# Side-chain replacements in a minibinder against a Streptomyces amidohydrolase-related protein

The target was an amidohydrolase-related domain-containing protein from an unclassified Streptomyces.

Target sequence: MGQEHGSPVDEDRSLRQRGGGQELDRRGTVMYLHPAGEGVASPQITDHHLTWMVGAPVEDTVVAAQLITRGFVTRYPHVRILNSHFGGALPMLLERWDNLAHFEAPEAPLLPSQAARRMWYDTVAHSSQTALRAAVQAVGADRLVLGSDFPYQGGEHYLDTVAYIERAGLDAEDTQGILAGNAEALLGLA

Starting binder sequence: MDDDPNSAVIPLDEDLPEVLDKIVEKIKEFKDNLKTDTTVILILPDDPPPVKIFASLDDFMKFVDS

Predicted structure:
Amino acid sequence: MGQEHGSPVDEDRSLRQRGGGQELDRRGTVMYLHPAGEGVASPQITDHHLTWMVGAPVEDTVVAAQLITRGFVTRYPHVRILNSHFGGALPMLLERWDNLAHFEAPEAPLLPSQAARRMWYDTVAHSSQTALRAAVQAVGADRLVLGSDFPYQGGEHYLDTVAYIERAGLDAEDTQGILAGNAEALLGLA
Amino acid sequence: MDDDPNSAVIPLDEDLPEVLDKIVEKIKEFKDNLKTDTTVILILPDDPPPVKIFASLDDFMKFVDS
């Protein structure tokens, strides 16, 4: 990366209107990725009413893989990327991606596991201990941020979202990180 | 405000519940009217910090590549 001598201080108004990736990176932007449920346009999902059971986590998986393989994580290292739902199937697939990256993503500058550990993941998983454990092992507890699908989930489901983190048997630092501290780091408040 | 049909900017200058309602309403509008996939939501660090929402990854990619 070439650092030009001195940042331009020119007041060119057209440059202030640009919102491209370099400006997002300079600003330390938080980028949150949420599925729409179309399941990457698969009739096997939409024609069989699998939008939320399968389609949403498939979209989570695909978008995380695209950000990794297209080099977004290294090209914009100050953009803080938050993936929904632990990144979908990412925790289950990450080692597979590492082993295949030289075939399918030879241009990617990082192993998928390295890139994944630079991103953030919310904990919305219908209180699945299996998903939480896989995510902690795959990307680390410090990359997990308490999430709620409010307003899509409310009331008793929200209380379960907090409670299943508390009862997961993680140490106190990891638990407090997931419930509060990691979000402060994600938002640049820490 | 002239809407870009593939994105929207929502100011965070109101109470949190009201801002969330606006975000959800815009996401539903995208889903009803556009070819959508993963919604991309940017929390911009301006003062006040706006949220910029894209209907799809492809729409976001066009923005970052421009």

All structures and binding effects here were computed rather than measured, and may be mistaken.

## Design 1: D2E, L42I, P50E and L57F

Binder Leu42 rested on target Leu24, Thr29 and Met31, and binder Leu57 on target Val63 and Gln66. The binder's Asp2 and Pro50 had no lasting contacts.

With these four replacements, the modelled interface improved, and this became the parent sequence. Binder Phe57 additionally reached target Leu33 and Leu67, while binder Ile42 kept the same partners and neither glutamate engaged. The larger ring probably covered more hydrophobic surface, though its effect was not isolated.

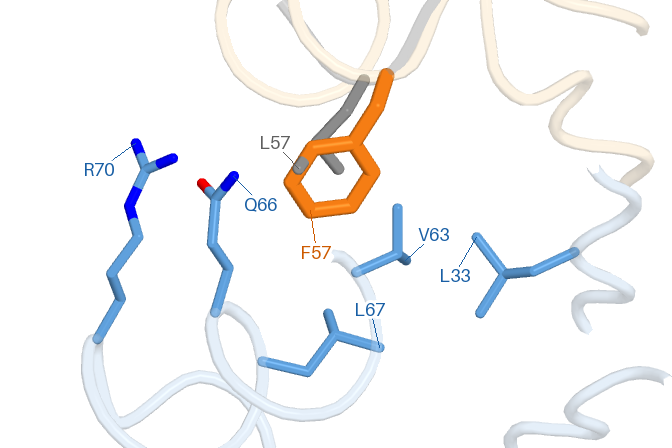
L57F beside target Leu33, Val63, Gln66 and Leu67, with the old side chain gray, the new one orange and target residues blue. Here and below, any dashes link polar atoms that lie close in one sampled model; a bond that most other predictions lack is treated as absent in the text.

## Design 2: V40P, I41F, I42V and F57G

In the binder's second strand, Val40 and Ile42 both touched target Met31, and Ile41 paired backbones with target Tyr32. Binder Phe57 covered the patch around target Leu67.

The modelled interface deteriorated. The binder sat differently, its Phe41 pairing with target His34, its Val42 retaining only target Met31 and its Pro40 meeting target Val63. Binder Gly57 held nothing. Lost hydrophobic bulk and proline's poor fit in strands were plausible causes.

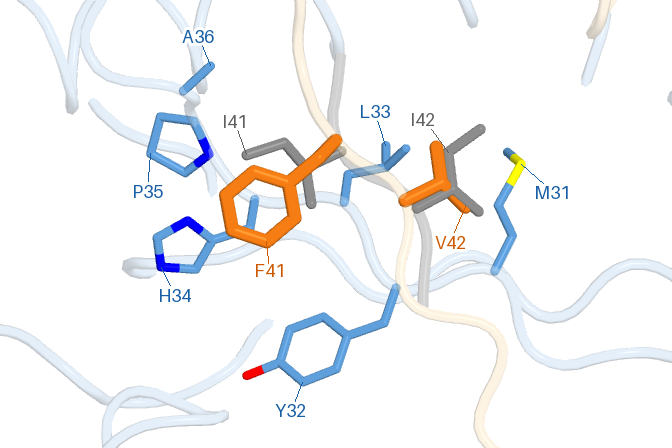
I41F and I42V along the target stretch from Met31 to Ala36.

## Design 3: V40S, I41Q, L44M and M61F

Binder Val40 and Ile41 lay along target Met31, Tyr32 and Leu33. Binder Leu44 only grazed the target, while binder Met61 leaned on target Arg70 and Phe72.

Here the modelled interface deteriorated sharply, and the binder could not be placed reliably. Serine and glutamine may have deprived the strand of the branched, nonpolar side chains that suited its target neighbours.

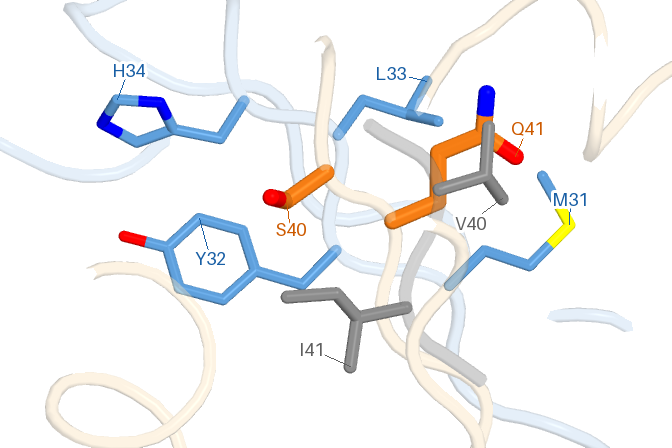
I41Q and V40S near target Met31, Tyr32 and Leu33.

## Design 4: I42R, L44M, V64T and D65S

Binder Ile42 sat against target Leu24, Thr29 and Met31, with binder Leu44 at the fringe. In the binder's second helix, Val64 contacted target Gly21, Phe72 and Tyr76, and Asp65 formed a salt bridge with target Arg75.

A large deterioration of the modelled interface followed, leaving no trustworthy pose. Arginine would have brought charge into a largely nonpolar site, and serine could not preserve the salt bridge.

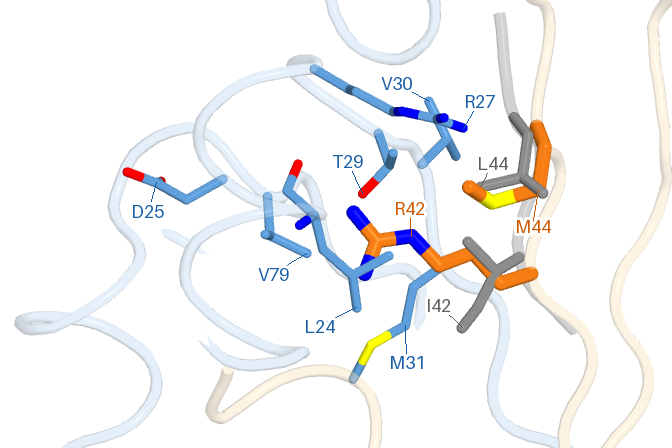
I42R and L44M near target Leu24, Thr29 and Met31.

## Design 5: T39I, I43V, M61L and F63L

Binder Thr39 and Ile43 made backbone hydrogen bonds to target His34 and Val30, respectively. Binder Met61 touched target Arg70 and Phe72, and binder Phe63 met target Gly20 and Leu24.

The modelled interface was essentially unchanged, so the parent sequence stayed. Both strand bonds survived, as backbone bonds can when side chains change. Binder Leu61 kept methionine's partners, and binder Leu63 turned to target Leu15 and Arg16, perhaps offsetting lost contacts.

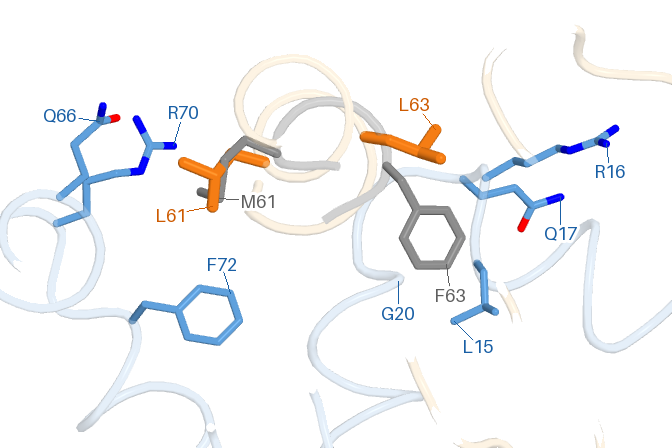
F63L and M61L with target Leu15, Arg16, Arg70 and Phe72.

## Design 6: T39V and P45N

Binder Thr39 paired with the backbone of target His34, and binder Pro45, in the loop after the strand, rested against target Arg27.

This pair improved the modelled interface and gave the new parent sequence. The binder shifted, bringing its Val39 against target Ala36 and Glu38 and pairing its Asp37 with target Ala41. Binder Asn45 hydrogen-bonded to the backbone of target Val30. Unlike proline, asparagine can donate hydrogen bonds, which may have helped extend the strand pairing.

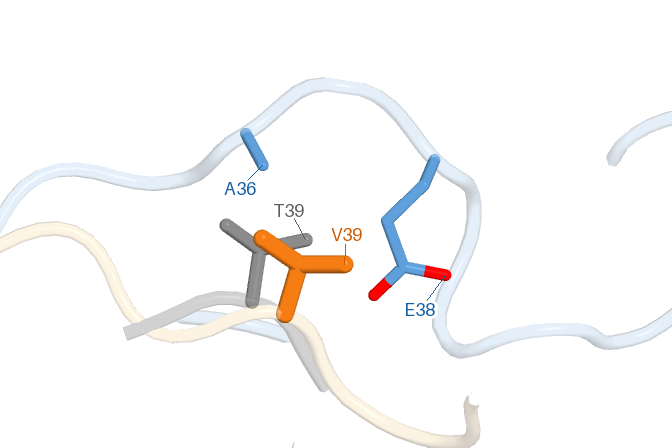
T39V beside target Ala36 and Glu38.

## Design 7: I27A, D58E, F60W and F63Y

Binder Ile27 touched target Ala36, and binder Asp58 formed a salt bridge with target Arg70. Binder Phe60 nestled among target Met31, Leu67 and Phe72, while binder Phe63 lay on target Gln17 and Gly20.

The modelled interface deteriorated markedly. In a shifted pose, binder Ala27 and Glu58 lost contact, Tyr63 only skimmed the target, and Trp60 no longer reached target Leu67. Tryptophan may have been too bulky, and keeping the negative charge did not keep the salt bridge.

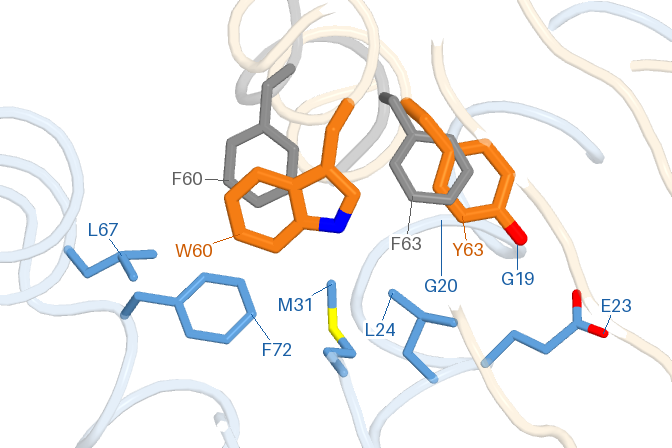
F63Y and F60W near target Gly20, Leu24, Met31 and Phe72.

## Design 8: L16D, I42G, F60E and F63V

All four binder residues made nonpolar contacts: Leu16 with target Pro151, Ile42 with target Met31 and Leu33, Phe60 with target Met31, Leu67 and Phe72, and Phe63 with target Gln17 and Gly20.

No dependable pose emerged, and the modelled interface deteriorated severely. Removing one side chain beside target Met31 and making another charged probably dismantled the hydrophobic centre.

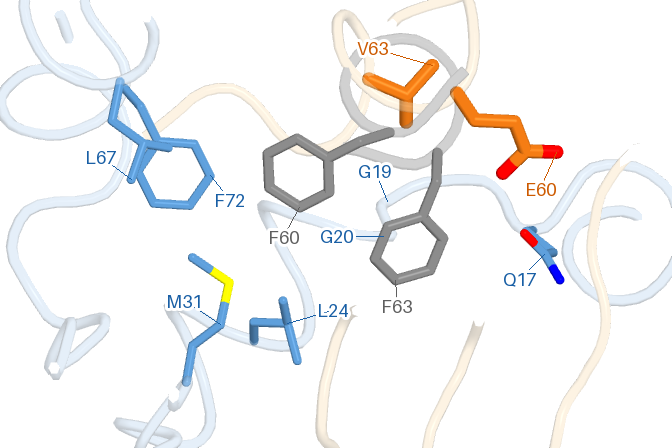
F63V and F60E near target Gly20, Met31, Leu67 and Phe72.

## Design 9: K31R, D37W, M61E and V64N

Binder Lys31 touched target Glu38, binder Asp37 paired with target Ala41, and binder Met61 met target Arg70. Binder Val64 fitted against target Gly21, Phe72 and Tyr76.

The result was a steep deterioration of the modelled interface, despite new contacts. Binder Arg31 and Trp37 hydrogen-bonded to target Ala36, and binder Glu61 formed a salt bridge with target Arg75. However, the pose shifted and binder Asn64 lost both aromatic partners, suggesting that polar bonds could not make up for nonpolar packing.

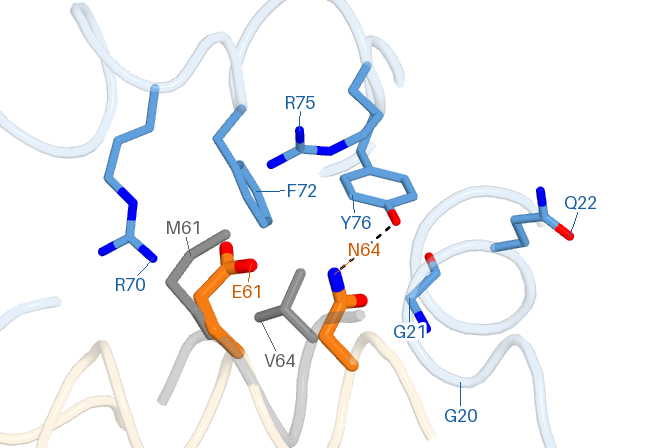
V64N and M61E near target Gly21, Phe72, Arg75 and Tyr76.

## Design 10: L16A, L44I, F57Y and D58N

Binder Leu16 touched target Pro151, and binder Leu44 now lay on target Leu24, Thr29 and Met31. The binder's Phe57 met target Gln66, Leu67 and Arg70, and its Asp58 paired with that arginine.

These replacements made the modelled interface deteriorate. The strand slid, pairing binder Ile44 with target Val30, and binder Tyr57 moved toward target Val62 and Val63. Binder Ala16 and Asn58 lost their partners, probably for want of reach and charge, respectively.

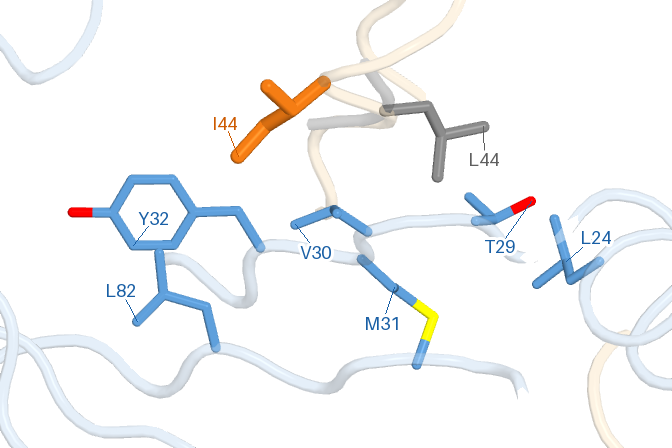
L44I among target Leu24, Val30, Met31 and Tyr32.

## Design 11: L20M, T38H, I43V and F60Y

Binder Leu20 touched target Pro151, binder Thr38 brushed target Val40 and its surroundings, and binder Ile43 paired with target Tyr32. Binder Phe60 occupied the site beside target Met31, Leu67 and Phe72.

Although mostly conservative, the set brought a large deterioration of the modelled interface, with no reliable placement. Since I43V had been tolerated before, a tyrosine hydroxyl in the nonpolar site or crowding by histidine seemed likelier causes.

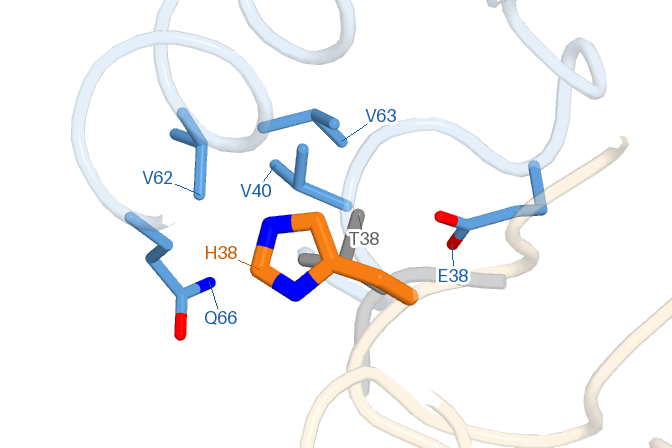
T38H near target Glu38, Val40, Val62 and Val63.

## Design 12: V39K, N45W, D58Q and F63S

Binder Val39 met target Ala36 and Glu38, and binder Asn45 hydrogen-bonded to target Val30. The binder's Asp58 paired with target Arg70, and its Phe63 covered target Gln17 and Gly20.

The modelled interface deteriorated greatly, and the binder's position became uncertain. Disturbing both ends of the strand while removing a charge and a ring from the helix probably cost too many anchors at once.

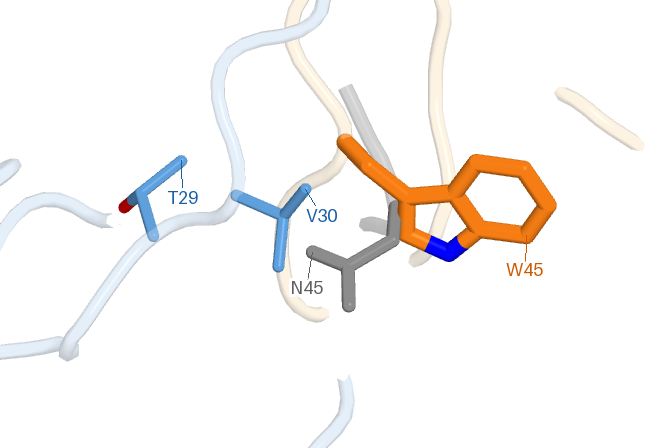
N45W beside target Thr29 and Val30.

## Design 13: L16N, I27G, D37P and T38V

In the binder's first helix, Leu16 touched target Pro151 and Ile27 touched target Ala36. In the following loop, Asp37 paired with target Ala41, while Thr38 made only glancing contacts.

Deterioration of the modelled interface followed. Binder Val38 reached target Ala36 in a shifted pose, but binder Asn16, Gly27 and Pro37 made little or no contact. Proline lacks a backbone NH, which might explain the lost pairing, and glycine may have loosened the helix.

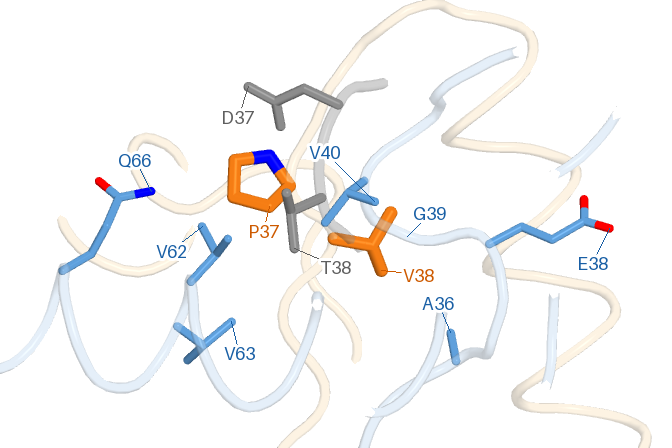
T38V and D37P near target Ala36, Glu38 and Val40.

## Design 14: M61I and F63Y

Binder Met61 leaned on target Arg70, and binder Phe63 on target Gln17 and Gly20.

The modelled interface held about level, and the parent sequence was retained. Despite a shift, binder Ile61 kept its arginine contact, and binder Tyr63 lay on target Gly20 and Leu24. Both positions apparently had some latitude, so F63Y alone was unlikely to explain design 7.

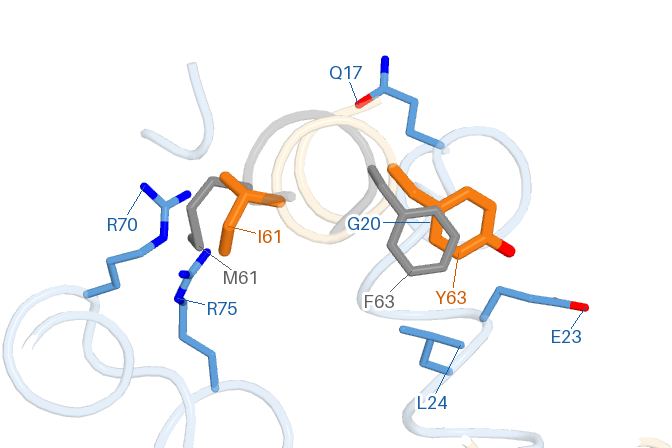
F63Y and M61I with target Gly20, Leu24 and Arg70.

## Design 15: L16I, T38G, I42W and F60W

Binder Leu16 met target Pro151, and binder Thr38 was peripheral. The binder's Ile42 and Phe60 shared target Met31, also touching target Leu33 and Phe72, respectively.

This time the modelled interface deteriorated drastically, without a credible pose. Two tryptophans converging on the same methionine probably overfilled the site.

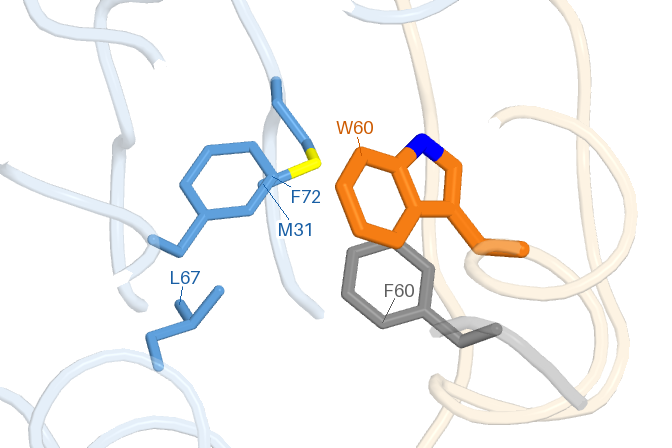
F60W among target Met31, Leu67 and Phe72.

## Design 16: V39Y, I42W, D58Q and V64T

Binder Val39 touched target Ala36 and Glu38, and binder Ile42 touched target Met31 and Leu33. The binder's Asp58 paired with target Arg70, and its Val64 met target Gly21, Phe72 and Tyr76.

The modelled interface deteriorated substantially. Binder Thr64 kept valine's backbone bonds, but binder Gln58 lost the salt bridge. As the strand moved, binder Tyr39 settled around target His34, and binder Trp42 scarcely engaged, suggesting that its ring did not fit.

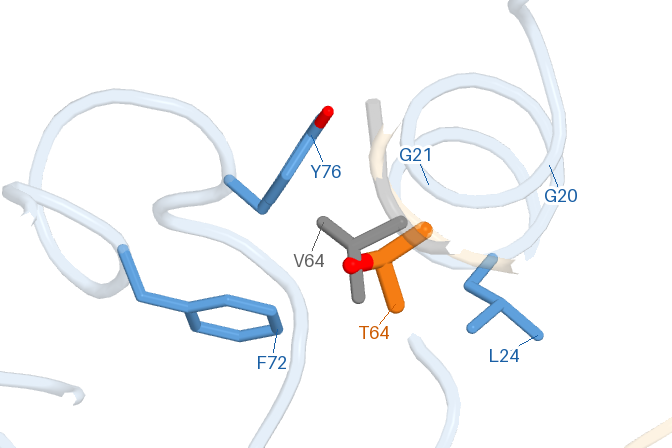
V64T beside target Gly21, Phe72 and Tyr76.

## Design 17: L34G, I43V, K52L and F63W

Binder Leu34 and Lys52 had no persistent contacts. Binder Ile43 paired with target Tyr32, and binder Phe63 rested on target Gln17 and Gly20.

The modelled interface improved, and all four replacements were kept. In a shifted pose, binder Trp63 spread across target Leu15, Gly19, Gly20 and Leu24, hydrogen-bonding to the backbone at Leu15 and Gly19. Binder Val43 and Leu52 made only faint contacts, and binder Gly34 none. The broad indole probably suited this glycine-rich surface, although it was never tested alone.

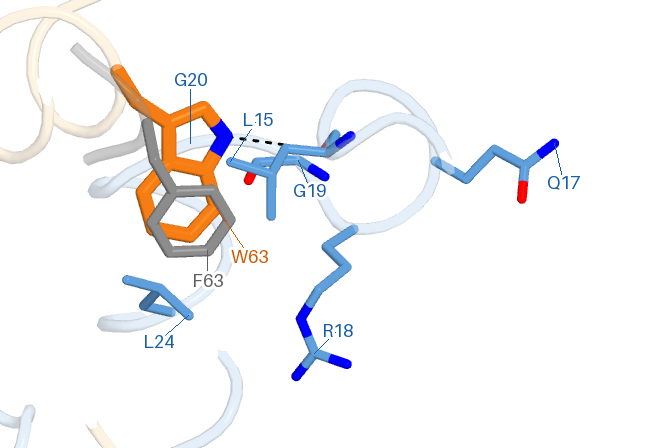
F63W with target Leu15, Gly19, Gly20 and Leu24.

## The resulting binder

Design 17 was the best overall, with a confidently modelled interface greatly improved over the start. It carried D2E, L34G, T39V, L42I, I43V, P45N, P50E, K52L, L57F and F63W.

Final binder sequence: MEDDPNSAVIPLDEDLPEVLDKIVEKIKEFKDNGKTDTVVIIVLNDDPPEVLIFASFDDFMKWVDS

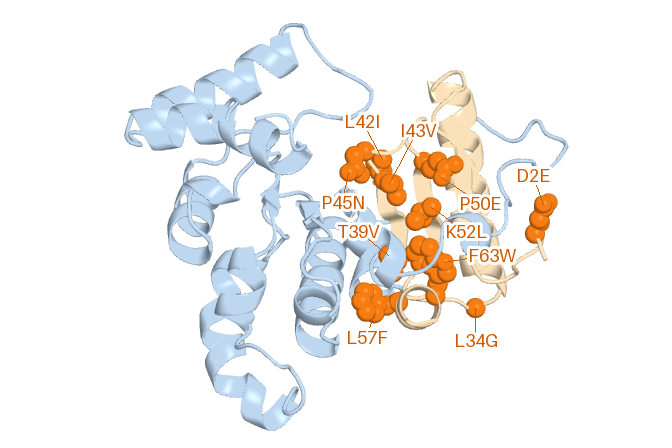
The final complex, with the target pale blue, the binder pale orange and side chains that differ from the start as orange spheres.

## What the predictions favored

Because replacements came in groups, these preferences remained inferences. The predictions favored a binder strand pairing with target Val30, Tyr32 and His34. Branched, nonpolar side chains at binder positions 40 to 42 suited that stretch, with Asn45 hydrogen-bonding to the target backbone at its end.

In the binder's second helix, they favored Phe57 over target Val63 and Leu67, Phe60 against target Met31 and Phe72, Trp63 across target Gly19 and Gly20, and Val64 beside target Phe72 and Tyr76. Binder position 61 accepted methionine, leucine or isoleucine. Binder Leu16 added a nonpolar contact with target Pro151.

Acidic binder residues complemented the surrounding target arginines: Asp58 with Arg70, Asp65 with Arg75, and Asp46 and Glu50 with Arg18.

The predictions disfavored charge, glycine or tryptophan at binder position 42, polar residues at 64, and every tested departure from binder Leu16, Phe57, Asp58 or Phe60. Extra bulk appeared welcome at binder position 63, but not around target Met31.